A glutamate juts from a loop of the Stackebrandtia SUKH superfamily protein, a negative charge in a site that also holds two tryptophans and several leucines. Here a 70-residue minibinder meets that site with two helices. All structures are computer models, and every effect on binding is predicted from them, not measured.

The target: MTDALGELAELTGMRENSGNPVDWAAFARTSSVIPPEDYRELVDRYGSGMFGLYLQVFGPDDAMHTLKDGGLFGDFKTEWEAEPEFTAARPGVRDAEVVWWGATEDAHTLVWLAEPGRPAEEWLIGLQGHDGPECEFYEMSTAEFLLAFVKDELDSDLLSSFDRIEDAAYLQWSLIRSMSP

The starting binder: SPSAEQFMEATSGYIIQMVKTKQAKFKAEREGSEEAKKEFEELKALFDYLAVKKDEAKRMFIEKLAELAQ

Structure prediction before any mutation:
């Protein structure tokens, strides 16, 4: 477990569920994606869910994970290319697949920009607003991004923030399902 | 609890529809056809409806949490 995921889990009240880990090799065969290790660990240990009744993290059961259509989110590439310093630093983003992993109550979209040949742990995180084309980019791991978000340490013009860490509790869908009669 | 399950289901439906609606919007912009535009408008109407249902379920869930805290 990364330090970021461990801190995130502690601050947001995550509890390990009793479910089986995801077969990520099987997921990769159908989706052509192997997600970052920290995201895989979050899903394996805690399942998909929602931070603060606001930011949802998708799991492998969501068909949306398999929708890797750069044309669908071409705005990420256009916005990235509009910043010459970013383009010089990471020219491979132009060829990235856009992979959905989350969304917010404000209909923001959270993605990975999966550059060919780049380790998944180094993929950029992209955030697109409801109306687009405005996009934000984060050079963070998924767990680091989520931790910064719940701690109100993320400098975002798009995301809402929590007044208190207690407001960022992670509602785990697997635990809700297991509590049903 | 029933309110937690209702909120979970409503949120899931809302998010799935958000994705479908964004996909349809992109398709309509790319293709420009009247068929694609009509499809987008239909999905957008459903998305707006599900947003209302999700907000209702969220309010009920929050009210239940407040009752349990007393």
């Amino acid at each position: 477990m990364t330090d970021a995921l461990g801190e995130l889990a502690e601050l947001t009240g995550m509890r390990e569920n009793s479910g089986n880990p995801v077969d990520w090799a099987a997921f990769a065969r159908t989706s052509s994606v192997i997600p970052p290790e920290d995201y895989r660990e979050l899903v394996d240990r805690y399942g998909s869910g929602m931070f603060g009744l606001y930011l949802q993290v998708f799991g492998p059961d969501d068909a949306m994970h398999t929708l890797k259509d750069g044309g669908l989110f071409g705005d990420f590439k256009t916005e990235w290319e509009a910043e010459p310093e970013f383009t010089a630093a990471r020219p491979g983003v132009r060829d990235a697949e856009v992979v959905w992993w989350g969304a917010t109550e404000d209909a923001h979209t959270l993605v990975w920009l999966a550059e060919p040949g780049r380790p998944a742990e180094e993929w950029l995180i992209g955030l697109q607003g409801h109306d687009g084309p405005e996009c934000e980019f984060y050079e963070m791991s998924t767990a680091e991004f989520l931790l910064a978000f719940v701690k109100d340490e993320l400098d975002s013009d798009l995301l809402s923030s929590f007044d208190r860490i207690e407001d960022a509790a992670y509602l785990q869908w697997s635990l809700i399902r297991s509590m049903s009669p | 609890s029933p309110s937690a399950e209702q909120f979970m289901e409503a949120t899931s439906g809302y998010i799935i529809q958000m994705v479908k609606t964004k996909q349809a919007k992109f398709k309509a912009e790319r293709e420009g056809s009247e068929e694609a535009k009509k499809e987008f408008e239909e999905l957008k109407a459903l998305f707006d409806y599900l947003a209302v249902k999700k907000d209702e379920a969220k309010r009920m869930f929050i009210e239940k949490l407040a009752e349990l805290a007393q």

Each step mutates the parent, meaning the best design so far.

## Step 1: I15A and K20I

On the binder's first helix, I15 rests against target F58 and M64, while K20 has no lasting contact. Are I15A and K20I a gain, a loss or a wash? A predicted gain, and the pair joins the parent. A15 keeps only F58. A smaller side chain may let the helix settle better, though either mutation could be responsible.

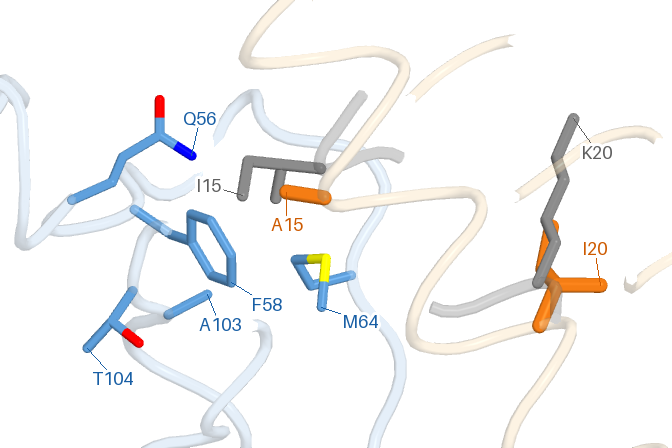
I15A and K20I, old side chains gray and new ones orange, with target Q56, F58, M64, A103 and T104 in blue. Here and below, any dashes link polar atoms that lie close in one sampled model; the text counts only contacts that most of the models share.

## Step 2: M8Q and K58R

Binder M8 lies against target W173 and R177. K58, on the second helix, touches target L53, hydrogen-bonds to its backbone and forms a salt bridge with the loop glutamate, E105. Are M8Q and K58R deleterious? Yes, by prediction, so both are dropped. The new residues keep the same partners. Polar glutamine may suit the tryptophan less well, but arginine could share the blame.

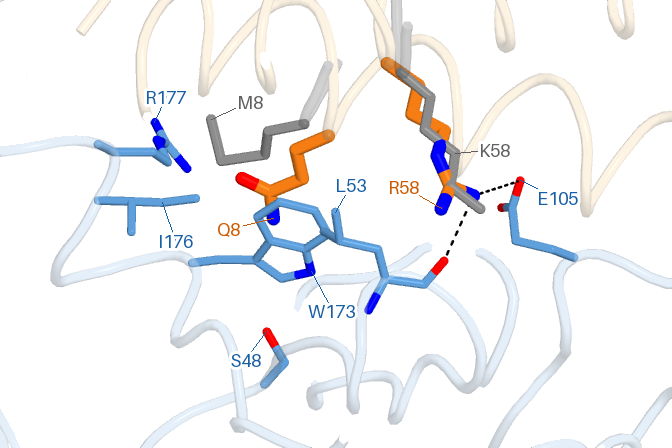
M8Q and K58R with target L53, E105, W173 and R177.

## Step 3: I62K

Second-helix I62 leans on target L53. How does I62K affect the favourability of binding? It is essentially unaffected in the model, and the parent stays. Lysine still reaches L53, probably with the hydrocarbon part of its side chain.

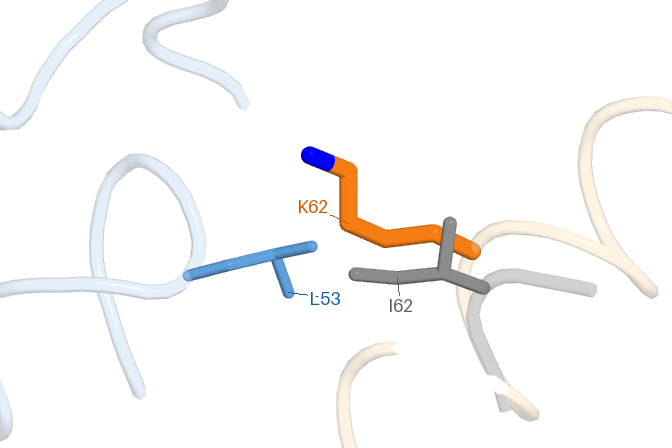
I62K beside target L53.

## Step 4: T11Q

First-helix T11 sits against target M50 and W173. Would T11Q make the binder better? Probably not; predicted binding looks unchanged, so threonine stays. Glutamine keeps both contacts and adds hydrogen bonds to target Q56 and E105, which may only repay the cost of shedding water.

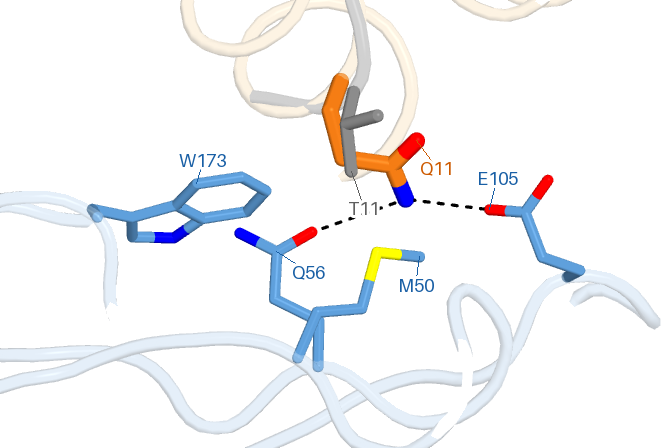
T11Q among target M50, Q56, E105 and W173.

## Step 5: K54H

Second-helix K54 lies along target E105 and pairs with its charge. Would K54H bind any differently from the parent? Yes, more weakly, the model says, and lysine stays. Histidine only grazes E105. It is shorter and mostly uncharged, so the missing salt bridge is the likely cost.

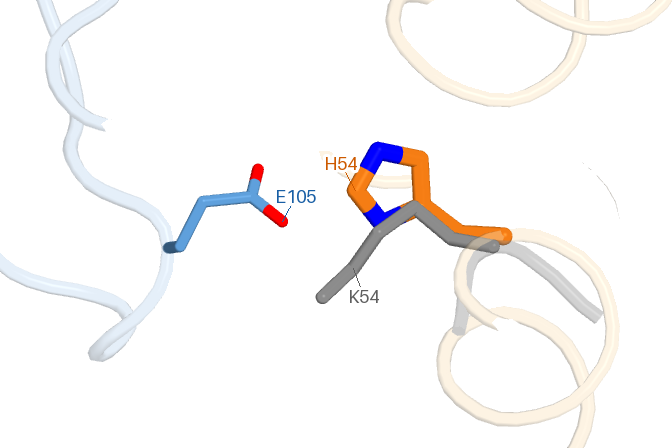
K54H beside target E105.

## Step 6: F7M and Q23A

On the first helix, F7 nestles among target M50, L53 and L171, while Q23 has no consistent partner. A quick check on F7M with Q23A: gain, loss or wash? A predicted loss, and neither is kept. M7 holds L53 but trades the other two for W173, and A23 meets target L72. The aromatic ring may fill that hydrophobic patch better, although the two effects can't be separated.

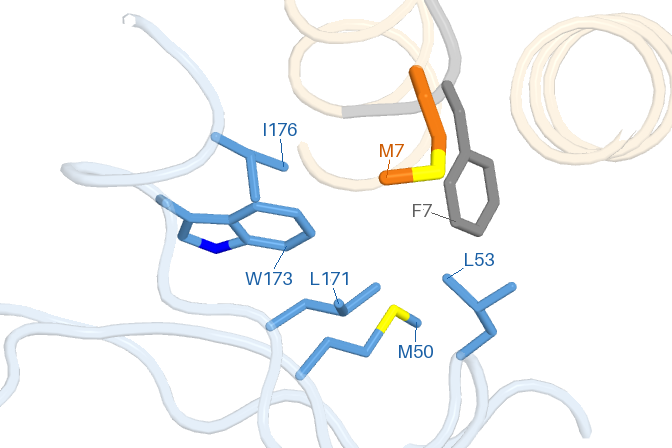
F7M with target M50, L53, L171 and W173.

## Step 7: S1A

S1, at the binder's tip, only brushes target S180. Is S1A deleterious to binding? Yes, it is predicted to be, so serine stays. The backbone of A1 hydrogen-bonds to S180, while binder T11 loses target M50. These small shifts offer no clear explanation.

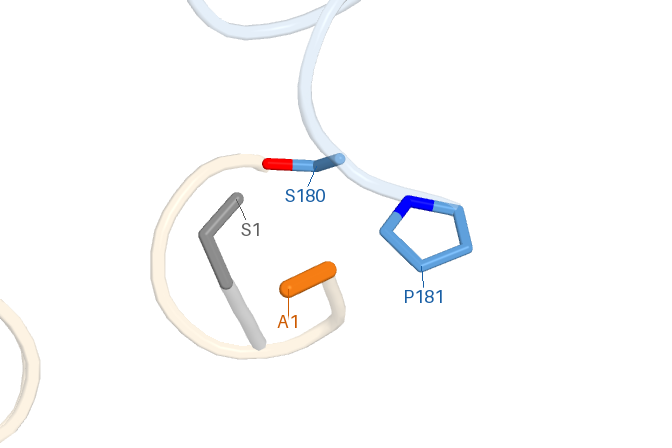
S1A near target S180 and P181.

## Step 8: T11V

Binder T11 touches target M50 and W173. What does T11V do to the thermodynamics of binding? The computed favourability hardly moves, and the parent stands. Valine contacts only M50, and the result suggests that threonine's hydroxyl is dispensable.

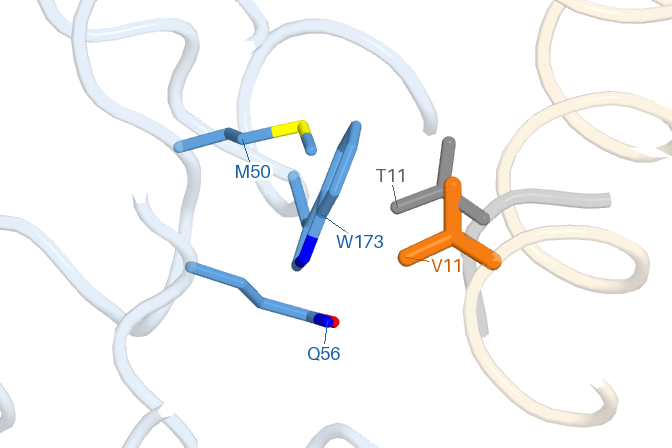
T11V with target M50, Q56 and W173.

## Step 9: M8Y

Binder M8 rests on target W173 and R177. Would M8Y improve the binder? Probably, yes: predicted binding strengthens, and tyrosine enters the parent. It keeps both partners and hydrogen-bonds to target D62, while binder E5 swaps a hydrogen bond to target S180 for a salt bridge with R177. These new polar links may account for the gain.

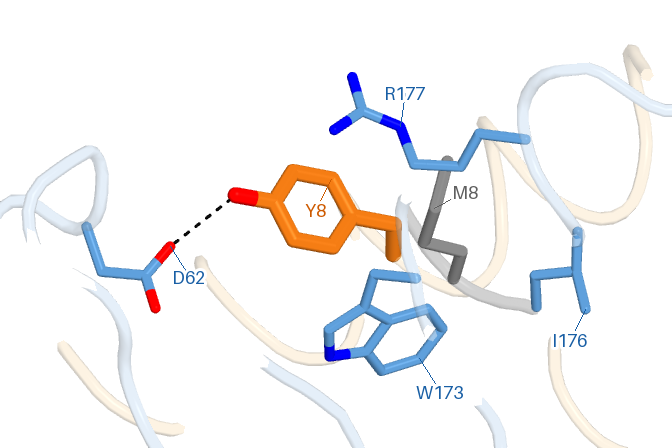
M8Y with target D62, W173, I176 and R177.

## Step 10: Q23L

In this parent, Q23 touches target L72. Would Q23L change how it binds? Yes, it is expected to bind far more weakly, so glutamine stays. Leucine still meets L72, but the binder shifts position. Its T11 leaves target W173, its V19 leaves L72, and its Y14 loses a hydrogen bond to the E105 backbone. That rearrangement probably does the damage, though its trigger is unclear.

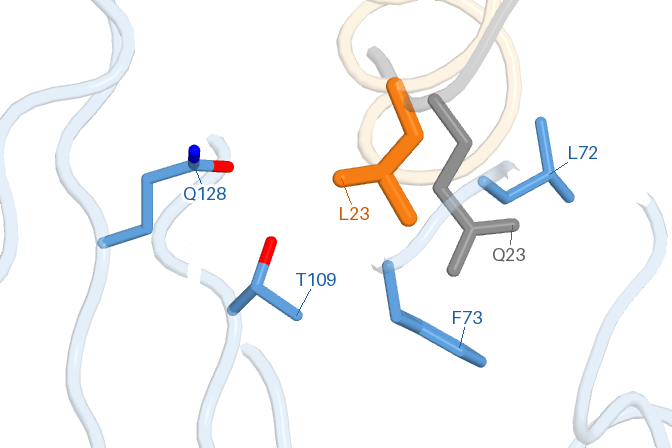
Q23L, with the old binder overlaid on the new pose, near target L72, F73, T109 and Q128.

## Step 11: S3T, V19G and D48N

First-helix V19 presses on target L67, L72 and W100, while binder S3 and D48 make no stable contact. Are S3T, V19G and D48N a gain, a loss or a wash? A computed gain, and all three carry forward. G19 scarcely reaches L72 and W100, and binder T11 picks up target Q56. Less bulk may help the helix seat itself, but the other two mutations could contribute.

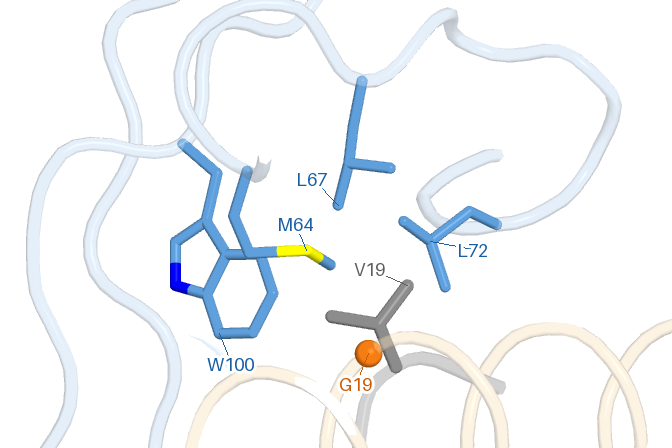
V19G with target M64, L67, L72 and W100.

## Step 12: Y8M, A15I and G19V

Binder Y8 contacts target W173 and R177, A15 touches F58, and G19 skims L72 and W100. Is reverting them through Y8M, A15I and G19V deleterious? Yes, severely so in the prediction, and the parent is retained. M8 adds target I176, I15 adds W100 and A103, and V19 lies against L67 and W100. Yet binder E5, T11 and K22 each lose a contact, perhaps because bulk in mid-helix props the interface apart.

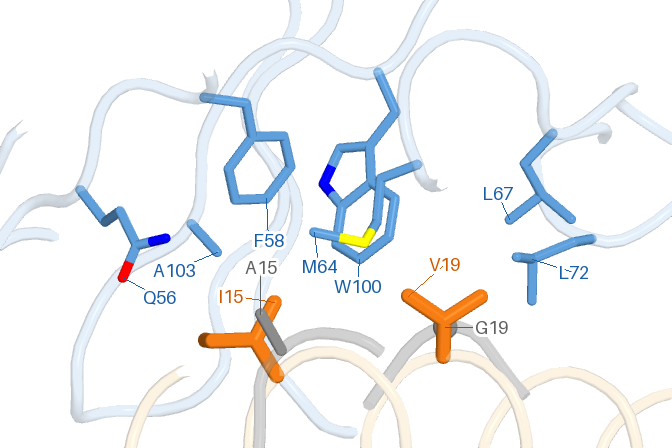
A15I and G19V with target F58, L67, L72, W100 and A103.

## Step 13: I16V, G19Y and F47I

Binder I16 touches target M64, G19 sits just off L72 and W100, and second-helix F47 meets A107. How do I16V, G19Y and F47I affect the favourability of binding? It falls sharply in the model, and all are discarded. V16 keeps M64, Y19 meets W100 and I47 loses touch, while binder Y14 gives up its bond to the E105 backbone. Crowding by tyrosine is plausible, as is a cost from losing the F47 ring.

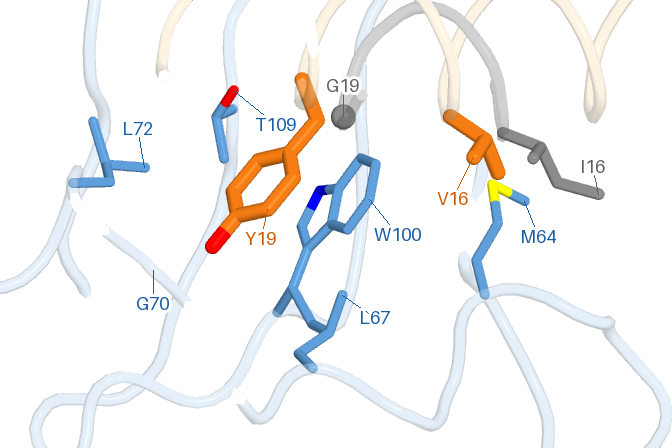
G19Y and I16V with target M64, L67, L72 and W100.

## Step 14: D55L

Second-helix D55 puts a negative charge near target E105. Would D55L make a better binder? Probably not; modelled binding is about the same, so aspartate stays. Leucine removes the like charge but hardly reaches E105, suggesting that the repulsion costs little.

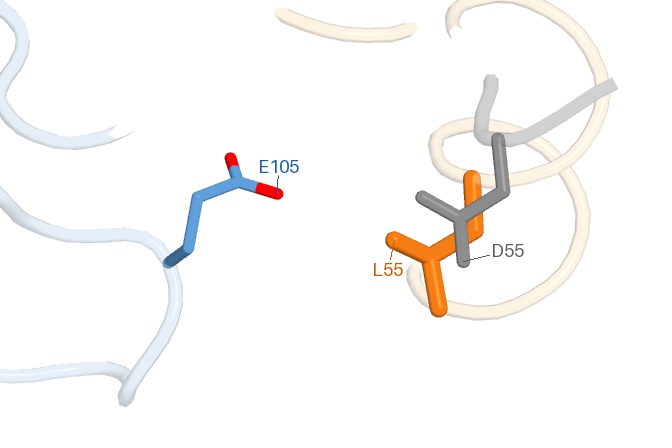
D55L beside target E105.

## Step 15: T11F and Q23M

Binder T11 now touches target Q56 and W173, and Q23 touches L72. Would T11F with Q23M bind any differently? Yes, more weakly by prediction, and neither is adopted. F11 contacts target M50, Q56 and E105, and M23 keeps L72. Binder F7 moves from L53 and L171 to M50, so the new ring may displace its neighbour, though replacing Q23 could also hurt.

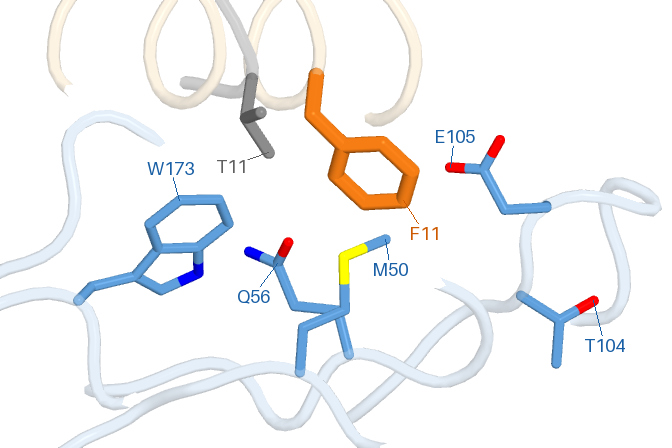
T11F with target M50, Q56, E105 and W173.

## Step 16: Y8M

Binder Y8 lies on target W173 and R177, without a D62 hydrogen bond in this parent. Is Y8M alone a gain, a loss or a wash? A predicted wash, and tyrosine stays. Methionine keeps both partners and adds I176. Tyrosine's earlier edge may have faded with that bond, and step 12's large loss now points toward A15I, G19V or both.

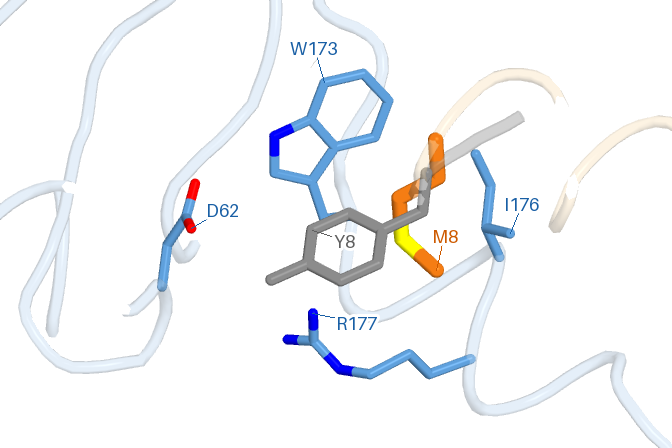
Y8M with target D62, W173, I176 and R177.

## What this target wants

The best design comes from step 11 and carries S3T, M8Y, I15A, V19G, K20I and D48N. It is predicted to bind far better than the start, with a confidently modelled interface.

Its sequence: SPTAEQFYEATSGYAIQMGITKQAKFKAEREGSEEAKKEFEELKALFNYLAVKKDEAKRMFIEKLAELAQ

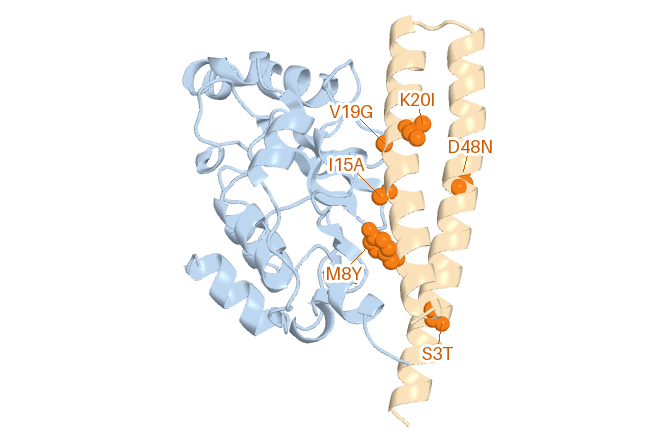
The final complex, target pale blue and binder pale orange, with side chains that differ from the start as orange spheres.

The predictions favour large hydrophobic side chains early in the binder's first helix: phenylalanine at 7 against target L53, L171 and W173, and tyrosine or methionine at 8 against W173 and R177. Mid-helix, they favour small residues at 15 and 19, facing target F58 and W100, although that evidence comes from combined mutations. Binder Y14, K22 and K25 hydrogen-bond to the target's backbone and M18 covers W100, but none is tested by mutation.

On the second helix, the favoured design pairs K54 and K58 with target E105. Position 55 tolerates leucine and 62 tolerates lysine, just as first-helix position 11 accepts glutamine or valine, all without predicted gain. The models argue against bulk at 15 and 19, histidine at 54, alanine at 1 and, most clearly among single mutations, leucine in place of Q23.